Student: The target is a DUF4259 domain-containing protein from Pseudomonadota, possibly just one domain of it: MGTWANDSFGNDDAADWLDELTDRNDLGLVRETVARVLTAEGYLEAPDAAEALAACEVLAAARGRPTAAAQDEDALMDWLARVEPVVDDALVAQAVQAIDRILGADSELRELWEESGGLEDWQGEVRALRGNLVG

The starting minibinder is: NRRNREREREELEELREEIIEMMREAIIEIEEYAKEGGEESEKIIYRLKWILDILAYRLAEAEEELEELEEEQ

Predicted complex (target, then binder):
Amino acid sequence: MGTWANDSFGNDDAADWLDELTDRNDLGLVRETVARVLTAEGYLEAPDAAEALAACEVLAAARGRPTAAAQDEDALMDWLARVEPVVDDALVAQAVQAIDRILGADSELRELWEESGGLEDWQGEVRALRGNLVG
Amino acid sequence: NRRNREREREELEELREEIIEMMREAIIEIEEYAKEGGEESEKIIYRLKWILDILAYRLAEAEEELEELEEEQ
Repeated sequence: MGTWANDSFGNDDAADWLDELTDRNDLGLVRETVARVLTAEGYLEAPDAAEALAACEVLAAARGRPTAAAQDEDALMDWLARVEPVVDDALVAQAVQAIDRILGADSELRELWEESGGLEDWQGEVRALRGNLVG
Repeated sequence: NRRNREREREELEELREEIIEMMREAIIEIEEYAKEGGEESEKIIYRLKWILDILAYRLAEAEEELEELEEEQ
């Protein structure tokens, strides 16, 4: 039914990031990626935001609440089965803060979606991911 | 009712055509900036590729909605 949920991994930045994740055996890259958004000063560039959304997808899936986009990524699901990462509540809280930063002002990725006429749909998908993280 | 569904179909078909045209324009711009080269052109191409990715996503959604309306006939 749902073949429309590839936006988090359907861009080159997120795809390259996922390839890097599969060479790792823990959540170190996820932590680094989330931290990069939280420590960004001023304007948040789209590559950093796209990678952070991919990192949030990993965290939601690791907590047993994958989005449809994450379920369709065999490389991610295979990685999760192999590594079985443990996600602590502090990292989830940081991921939520990163999502709120990406949805907020001075976010290049938000501007690109707004300029292309898809802002509300994108915001809805990102908020759904946020819900899977906290839920 | 049938009138509302016909209006929805016509609006979705028009949106699909607009998205396709915007994608065509973005591809032409990417090709033109690729010929010029340089750091400034690379930044513009990066943003155009993001716009293309977003438009492709929106096109897929519009096409799925059109398929759903066709199945309700």

All structures and effects on binding here are computed by a model, not measured.

What does the binder mutation E64K do in the first step?

Tutor: Predicted binding is essentially unchanged. Position 64, in the binder's second helix, makes no lasting target contact as glutamate or lysine. Binder E61 is no longer near the like-charged target D121, but this brings no clear benefit, and the starting design remains the running best.

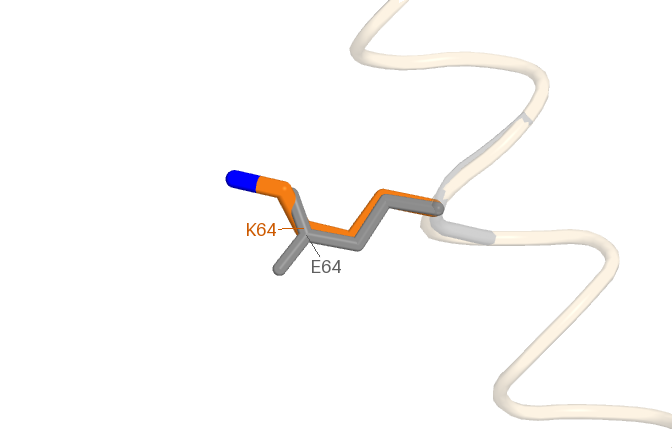
E64K, with the old binder laid onto the new pose and no target residue near enough to draw; close-ups show the old side chain gray, the new one orange and target residues blue. Dashes in these pictures mark polar contacts in a single prediction; a bond that most other predictions lack is treated as absent in the text.

Student: And arginine there, E64R?

Tutor: The calculation is again indifferent. Arginine finds no steady partner on the target either, so E64 stays.

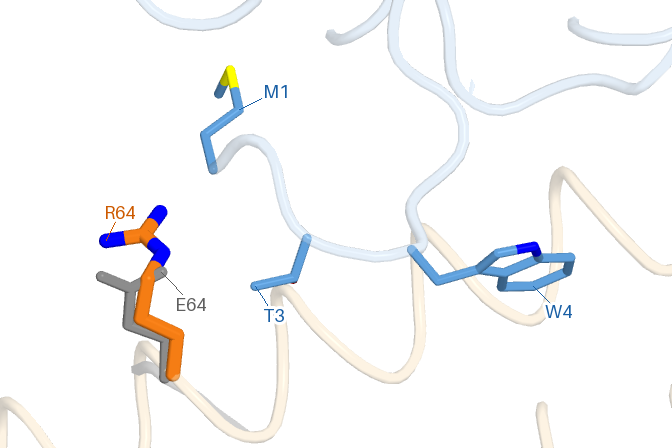
E64R, with target M1, T3 and W4.

Student: What about Y57W, in the same helix?

Tutor: The modelled interface improves. The tyrosine lies against target D7 and W113. Tryptophan keeps W113 and trades D7 for target A5, N6 and D121, so its broader ring may help span the N-terminal loop and the surface around W113. Elsewhere, binder Y46 gains target A46, while binder R47 loses its salt bridge to target E115. W57 joins the running best.

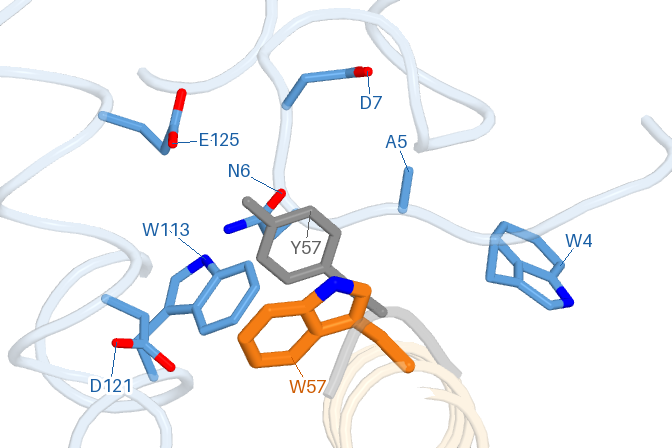
Y57W, with target W4, A5, N6, D7, W113, D121 and E125.

Student: With W57 in place, how does E64R fare?

Tutor: This time it is favored by the calculation and carried forward. R64 still has no steady target contact, but binder W50 now meets target W113, binder W57 hydrogen-bonds to target N6, and binder A60 rests on target W4. The effect may be indirect, or reflect less negative charge facing an acidic target. Either way, a mutation's outcome can depend on its background.

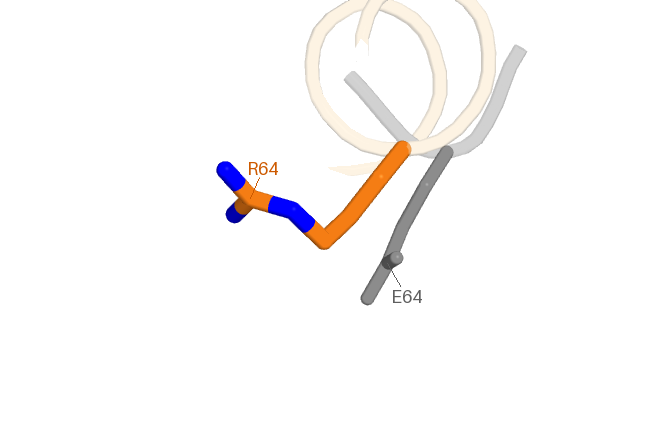
E64R, with no target residue near enough to draw.

Student: What happens with E32A, I51L and A62T together?

Tutor: By the model, this design is more likely to bind, and it becomes the running best. Positions 32, in the first helix, and 62, in the second, are clear of the target before and after. At 51, in the second helix, isoleucine touches target L112, whereas leucine lies against target E115 and S116.

The binder also shifts. Its R47 gains salt bridges to target E111 and E115, its W50 exchanges target W113 for A46, and its Y46 loses packing against target D13 and A46. Only 51 touches the target, but the mutations arrive together, so none can take the credit alone.

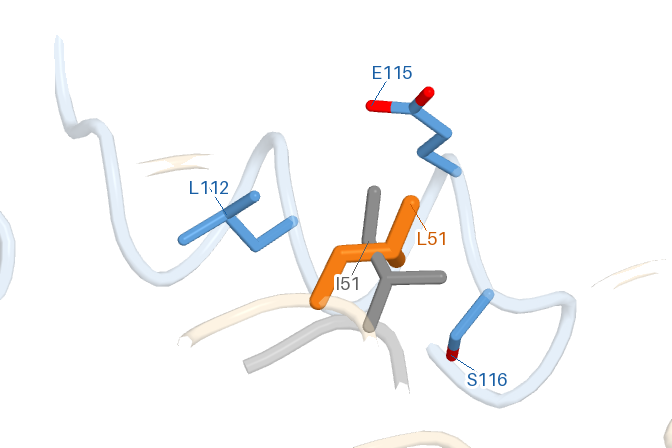
I51L, with target L112, E115 and S116.

Student: Suppose the side chain is then trimmed, with L51A?

Tutor: Predicted binding is reduced. Alanine loses target E115 and only grazes S116. Despite some new contacts elsewhere, binder W50 loses target A46 and P47, and binder L55 loses target S116. A methyl group is probably too short to support this part of the interface. L51 is kept.

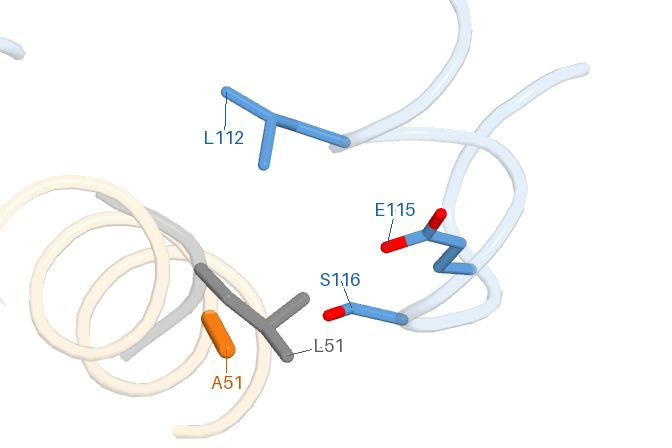
L51A, with target L112, E115 and S116.

Student: How does R58K do, given that it keeps the charge?

Tutor: The modelled interface deteriorates sharply. Binder R58, in the second helix, lies along target W113, S116, G117 and G118 and hydrogen-bonds to the backbone of S116. Lysine gives all that up for a salt bridge to target D121. Binder R47 also loses target E111, and binder W50 loses target A46 and P47. Charge alone seems insufficient: arginine's flat guanidinium group can both lie against a surface and donate hydrogen bonds. R58 stays.

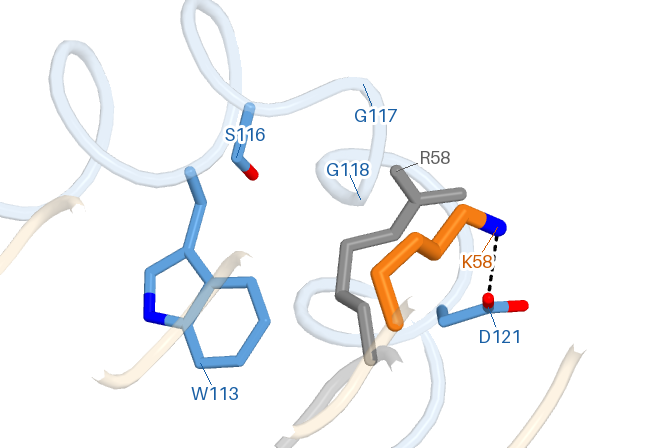
R58K, with target W113, S116, G117, G118 and D121.

Student: What comes of combining R47K, L55R and R64E?

Tutor: The set is strongly disfavored by the calculation, and none of it is kept. Binder R47, in the second helix, hydrogen-bonds to target Y43, forms salt bridges with E108, E111 and E115, and rests on L112. Lysine retains only L112. Binder L55 sits against target S116, whereas arginine there merely brushes E115 and S116. Position 64 has no steady contact either way.

The binder shifts too, and its W50 loses target A46, P47 and A50. The lost salt bridges are a plausible cause, but this step cannot separate the mutations.

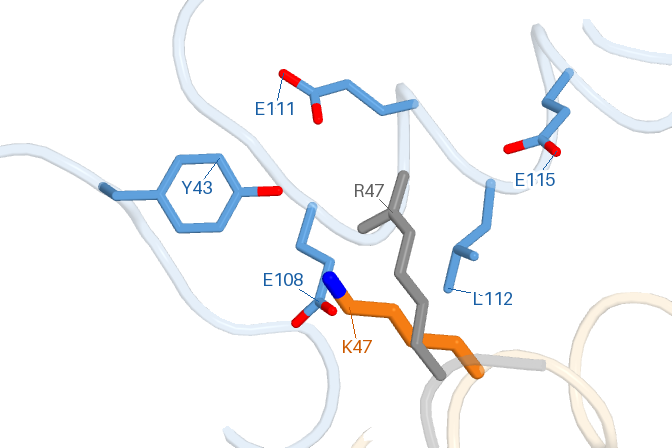
R47K, with target Y43, E108, E111, L112 and E115.

Student: What about a hydrophobic side chain at 58, R58I?

Tutor: The design is less likely to bind, by the model, though the drop is smaller than with lysine. Isoleucine still touches target W113 and S116, which may soften the loss. It does not reach target G117 or G118, and its side chain cannot make the hydrogen bond. The running best keeps arginine.

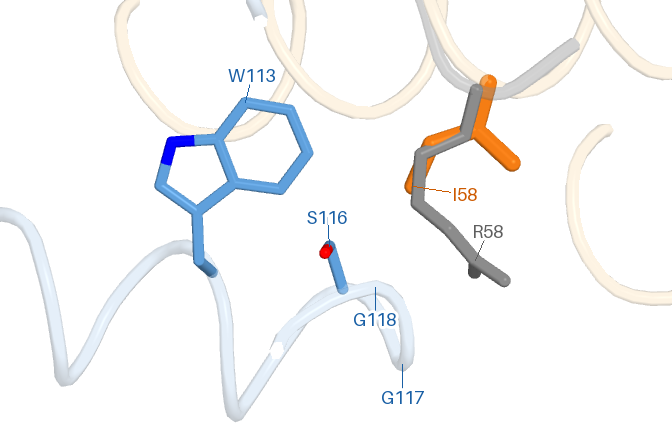
R58I, with target W113, S116, G117 and G118.

Student: And R47L on its own?

Tutor: Predicted binding is reduced, so R47 is retained. Leucine touches only target E108, without the salt bridges, the hydrogen bond to target Y43 or the contact with L112. This cluster of glutamates appears to call for a long, positively charged partner.

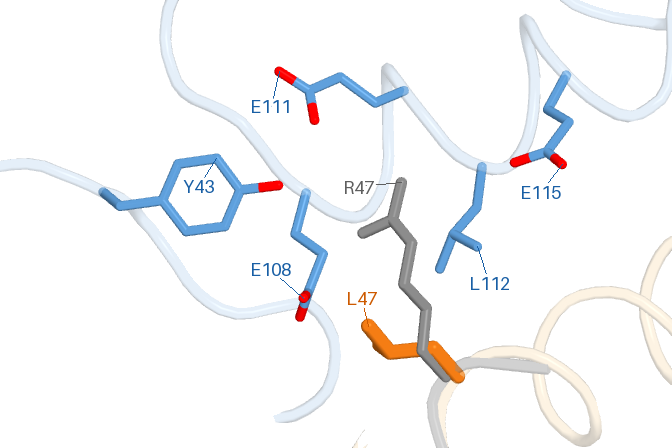
R47L, with target Y43, E108, E111, L112 and E115.

Student: How does L51M compare with the running best?

Tutor: The calculation disfavors it. Like alanine, methionine loses target E115 and makes only glancing contact with S116. Binder W50 again loses target A46 and P47, and binder R47 loses target E111. Since a short side chain and a long flexible one both fall behind, leucine's branched shape may be what fits. It stays.

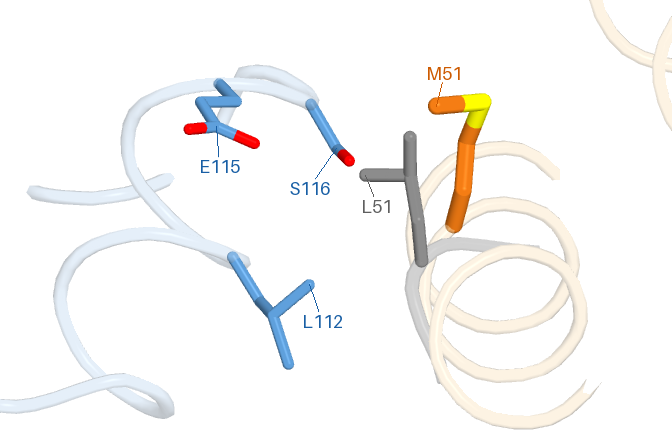
L51M, with target L112, E115 and S116.

Student: What does L55H do, one helical turn along?

Tutor: The modelled interface deteriorates, and L55 is kept. Both side chains lie against target S116, so the contacts don't explain the result. A more polar, rigid ring may simply suit the spot less well.

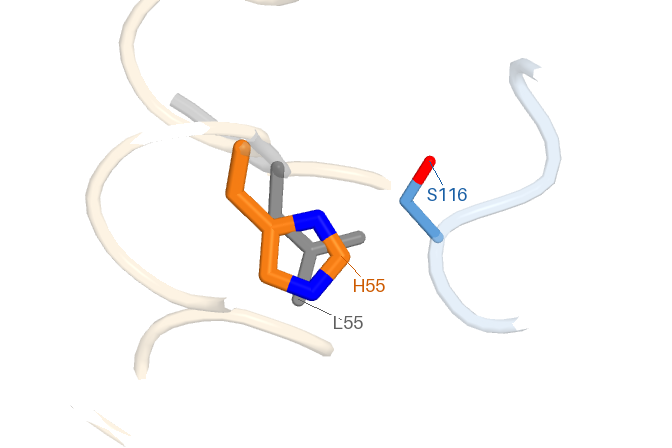
L55H, with target S116.

Student: What is the outcome of W57Q?

Tutor: Predicted binding is improved, and Q57 enters the running best. In the design it replaces, tryptophan contacts target W4, A5 and W113 and hydrogen-bonds to the backbone of W4. Glutamine only skims target N6, D7 and W113. Binder D53 gains a contact with target N11, while binder Y46 loses its hydrogen bond to target D13.

These contacts don't readily explain the gain. Tryptophan is preferred to tyrosine earlier, and glutamine to tryptophan now, so no simple size rule fits.

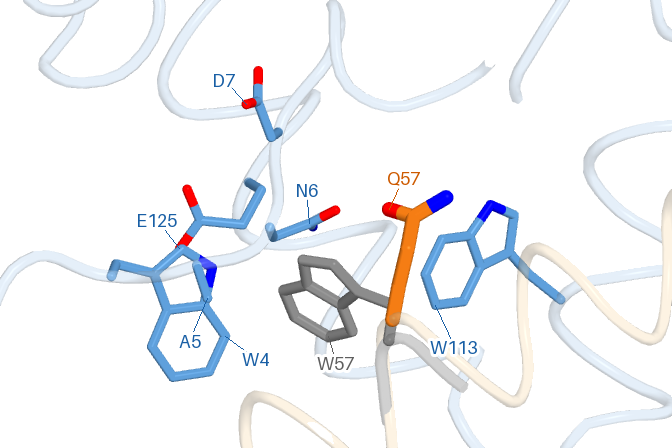
W57Q, with target W4, A5, N6, D7, W113 and E125.

Student: Next door, what about R58N?

Tutor: By the model, binding becomes much less likely. Asparagine has no steady target contact, so the packing from target W113 to G118 and the hydrogen bond to S116 both disappear. Binder D53 loses target N11 as well. The side chain is probably too short for this site, and R58 remains.

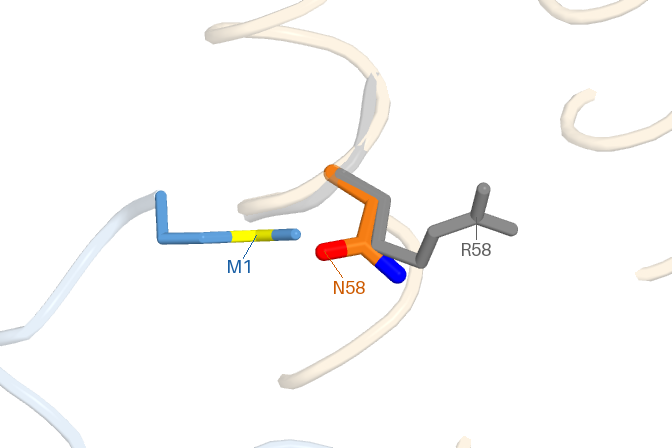
R58N, with the old binder laid onto the new pose and target M1 drawn.

Student: How does Y46R fare, earlier in that helix?

Tutor: Predicted binding stays about the same. The tyrosine rests on target P47, while arginine makes no lasting contact, which suggests this contact contributes little by now. With nothing gained, Y46 stays.

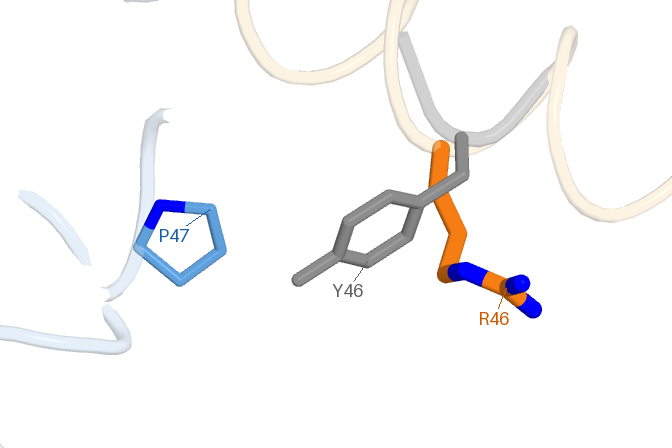
Y46R, with target P47.

Student: And S41G?

Tutor: The modelled interface is effectively unaltered. Position 41, near the start of the binder's second helix, engages the target as neither serine nor glycine. Glycine often destabilizes helices, but no cost shows here. The running best keeps serine.

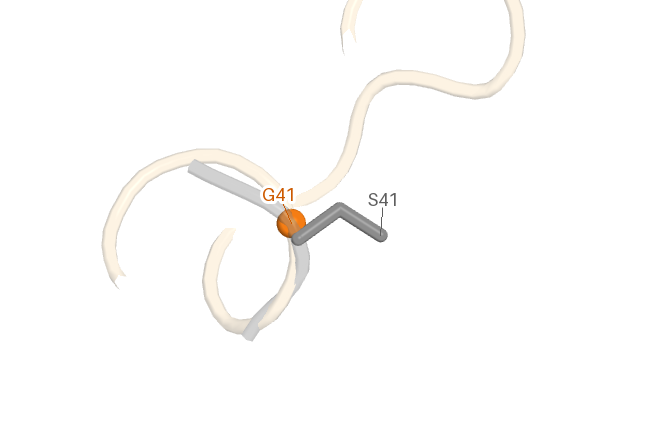
S41G, with no target residue near enough to draw.

Student: What does R58Q give?

Tutor: Predicted binding is greatly reduced. Glutamine touches target W113 and hydrogen-bonds to S116, but lacks arginine's packing against S116, G117 and G118. Binder D53 again loses target N11. A hydrogen bond alone seems inadequate. Of the replacements tried, only isoleucine lies against both W113 and S116, and it costs least, so close packing probably matters too. R58 is kept.

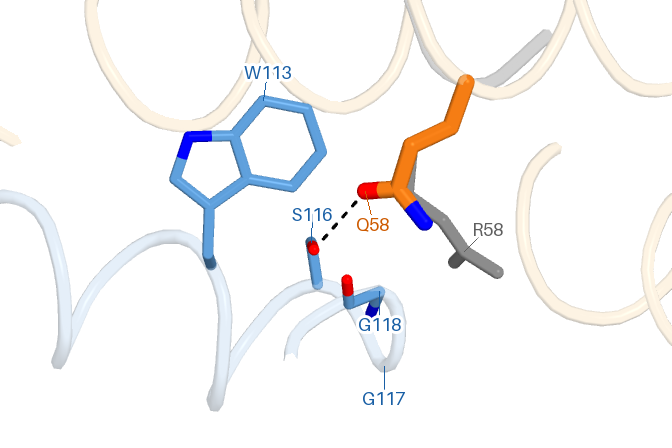
R58Q, with target W113, S116, G117 and G118.

Student: What about E68Y, toward the binder's C-terminus?

Tutor: The calculation shows no real preference. Glutamate only grazes target G2, and tyrosine finds no steady partner, so the ring has little to offer at this fringe. E68 stays.

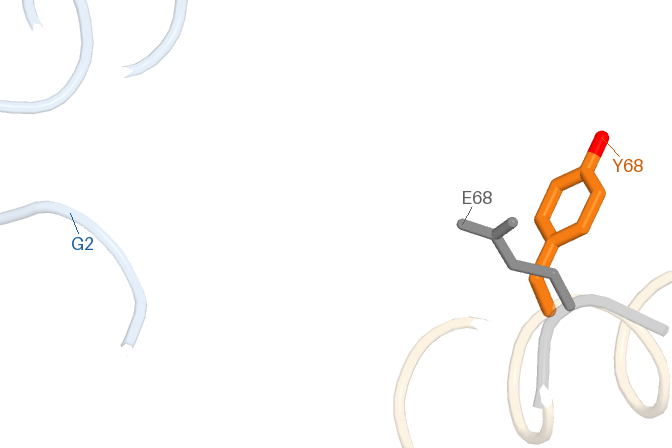
E68Y, with target G2.

Student: And E65L?

Tutor: Predicted binding is about unchanged, so it isn't adopted. Glutamate brushes target W4, and leucine, although hydrophobic, does not settle against that ring. Binder D53 loses target N11 without evident cost, suggesting that contact is not decisive.

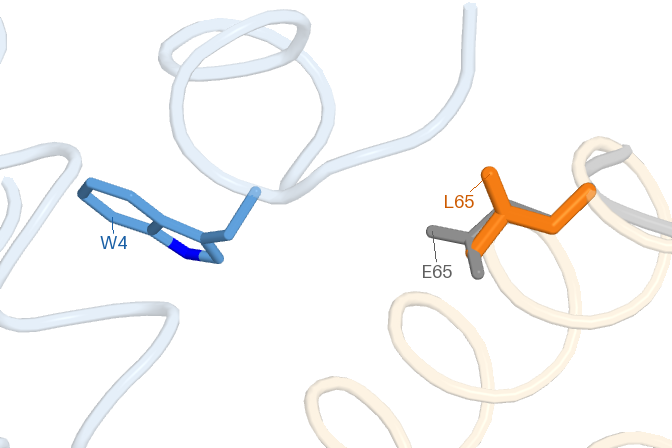
E65L, with target W4.

Student: Which design comes out best overall?

Tutor: The one reached with W57Q, which differs from the start by E32A, I51L, Y57Q, A62T and E64R. Its predicted binding is much improved over the starting design, and the model is confident in its interface. Its sequence is: NRRNREREREELEELREEIIEMMREAIIEIEAYAKEGGEESEKIIYRLKWLLDILAQRLAETERELEELEEEQ

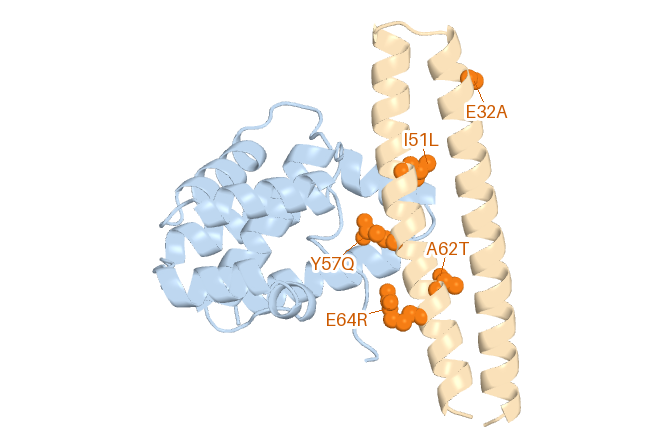
The whole final complex, with the target pale blue, the binder pale orange and the side chains that differ from the start as orange spheres.

Student: So what does this target want from a binder?

Tutor: The predictions favor a helix laid along the target's E108 to G118 stretch, with an arginine at each end. Binder R47 pairs with target E108, E111 and E115. Binder R58 covers target W113 and S116 through G118, and hydrogen-bonds to the S116 backbone.

Between them, the model favors leucine at 51, against target E115 and S116, and at 55, against S116. Binder W50 nestles among target N11, D13, A46, P47, A50, L109 and L112, and binder I54 covers target L112 and W113. These two look central, though neither is mutated here. At the edges, binder M22 meets target S116, and binder E61 meets target W4 and A5.

Glutamine at 57 and, depending on background, arginine at 64 are favored for reasons the contacts leave unclear. The substitutions tried at 41, 46, 65 and 68 make little difference. The predictions argue against leucine at 47, alanine or methionine at 51, histidine at 55 and, above all, replacing R58, even with another positive charge.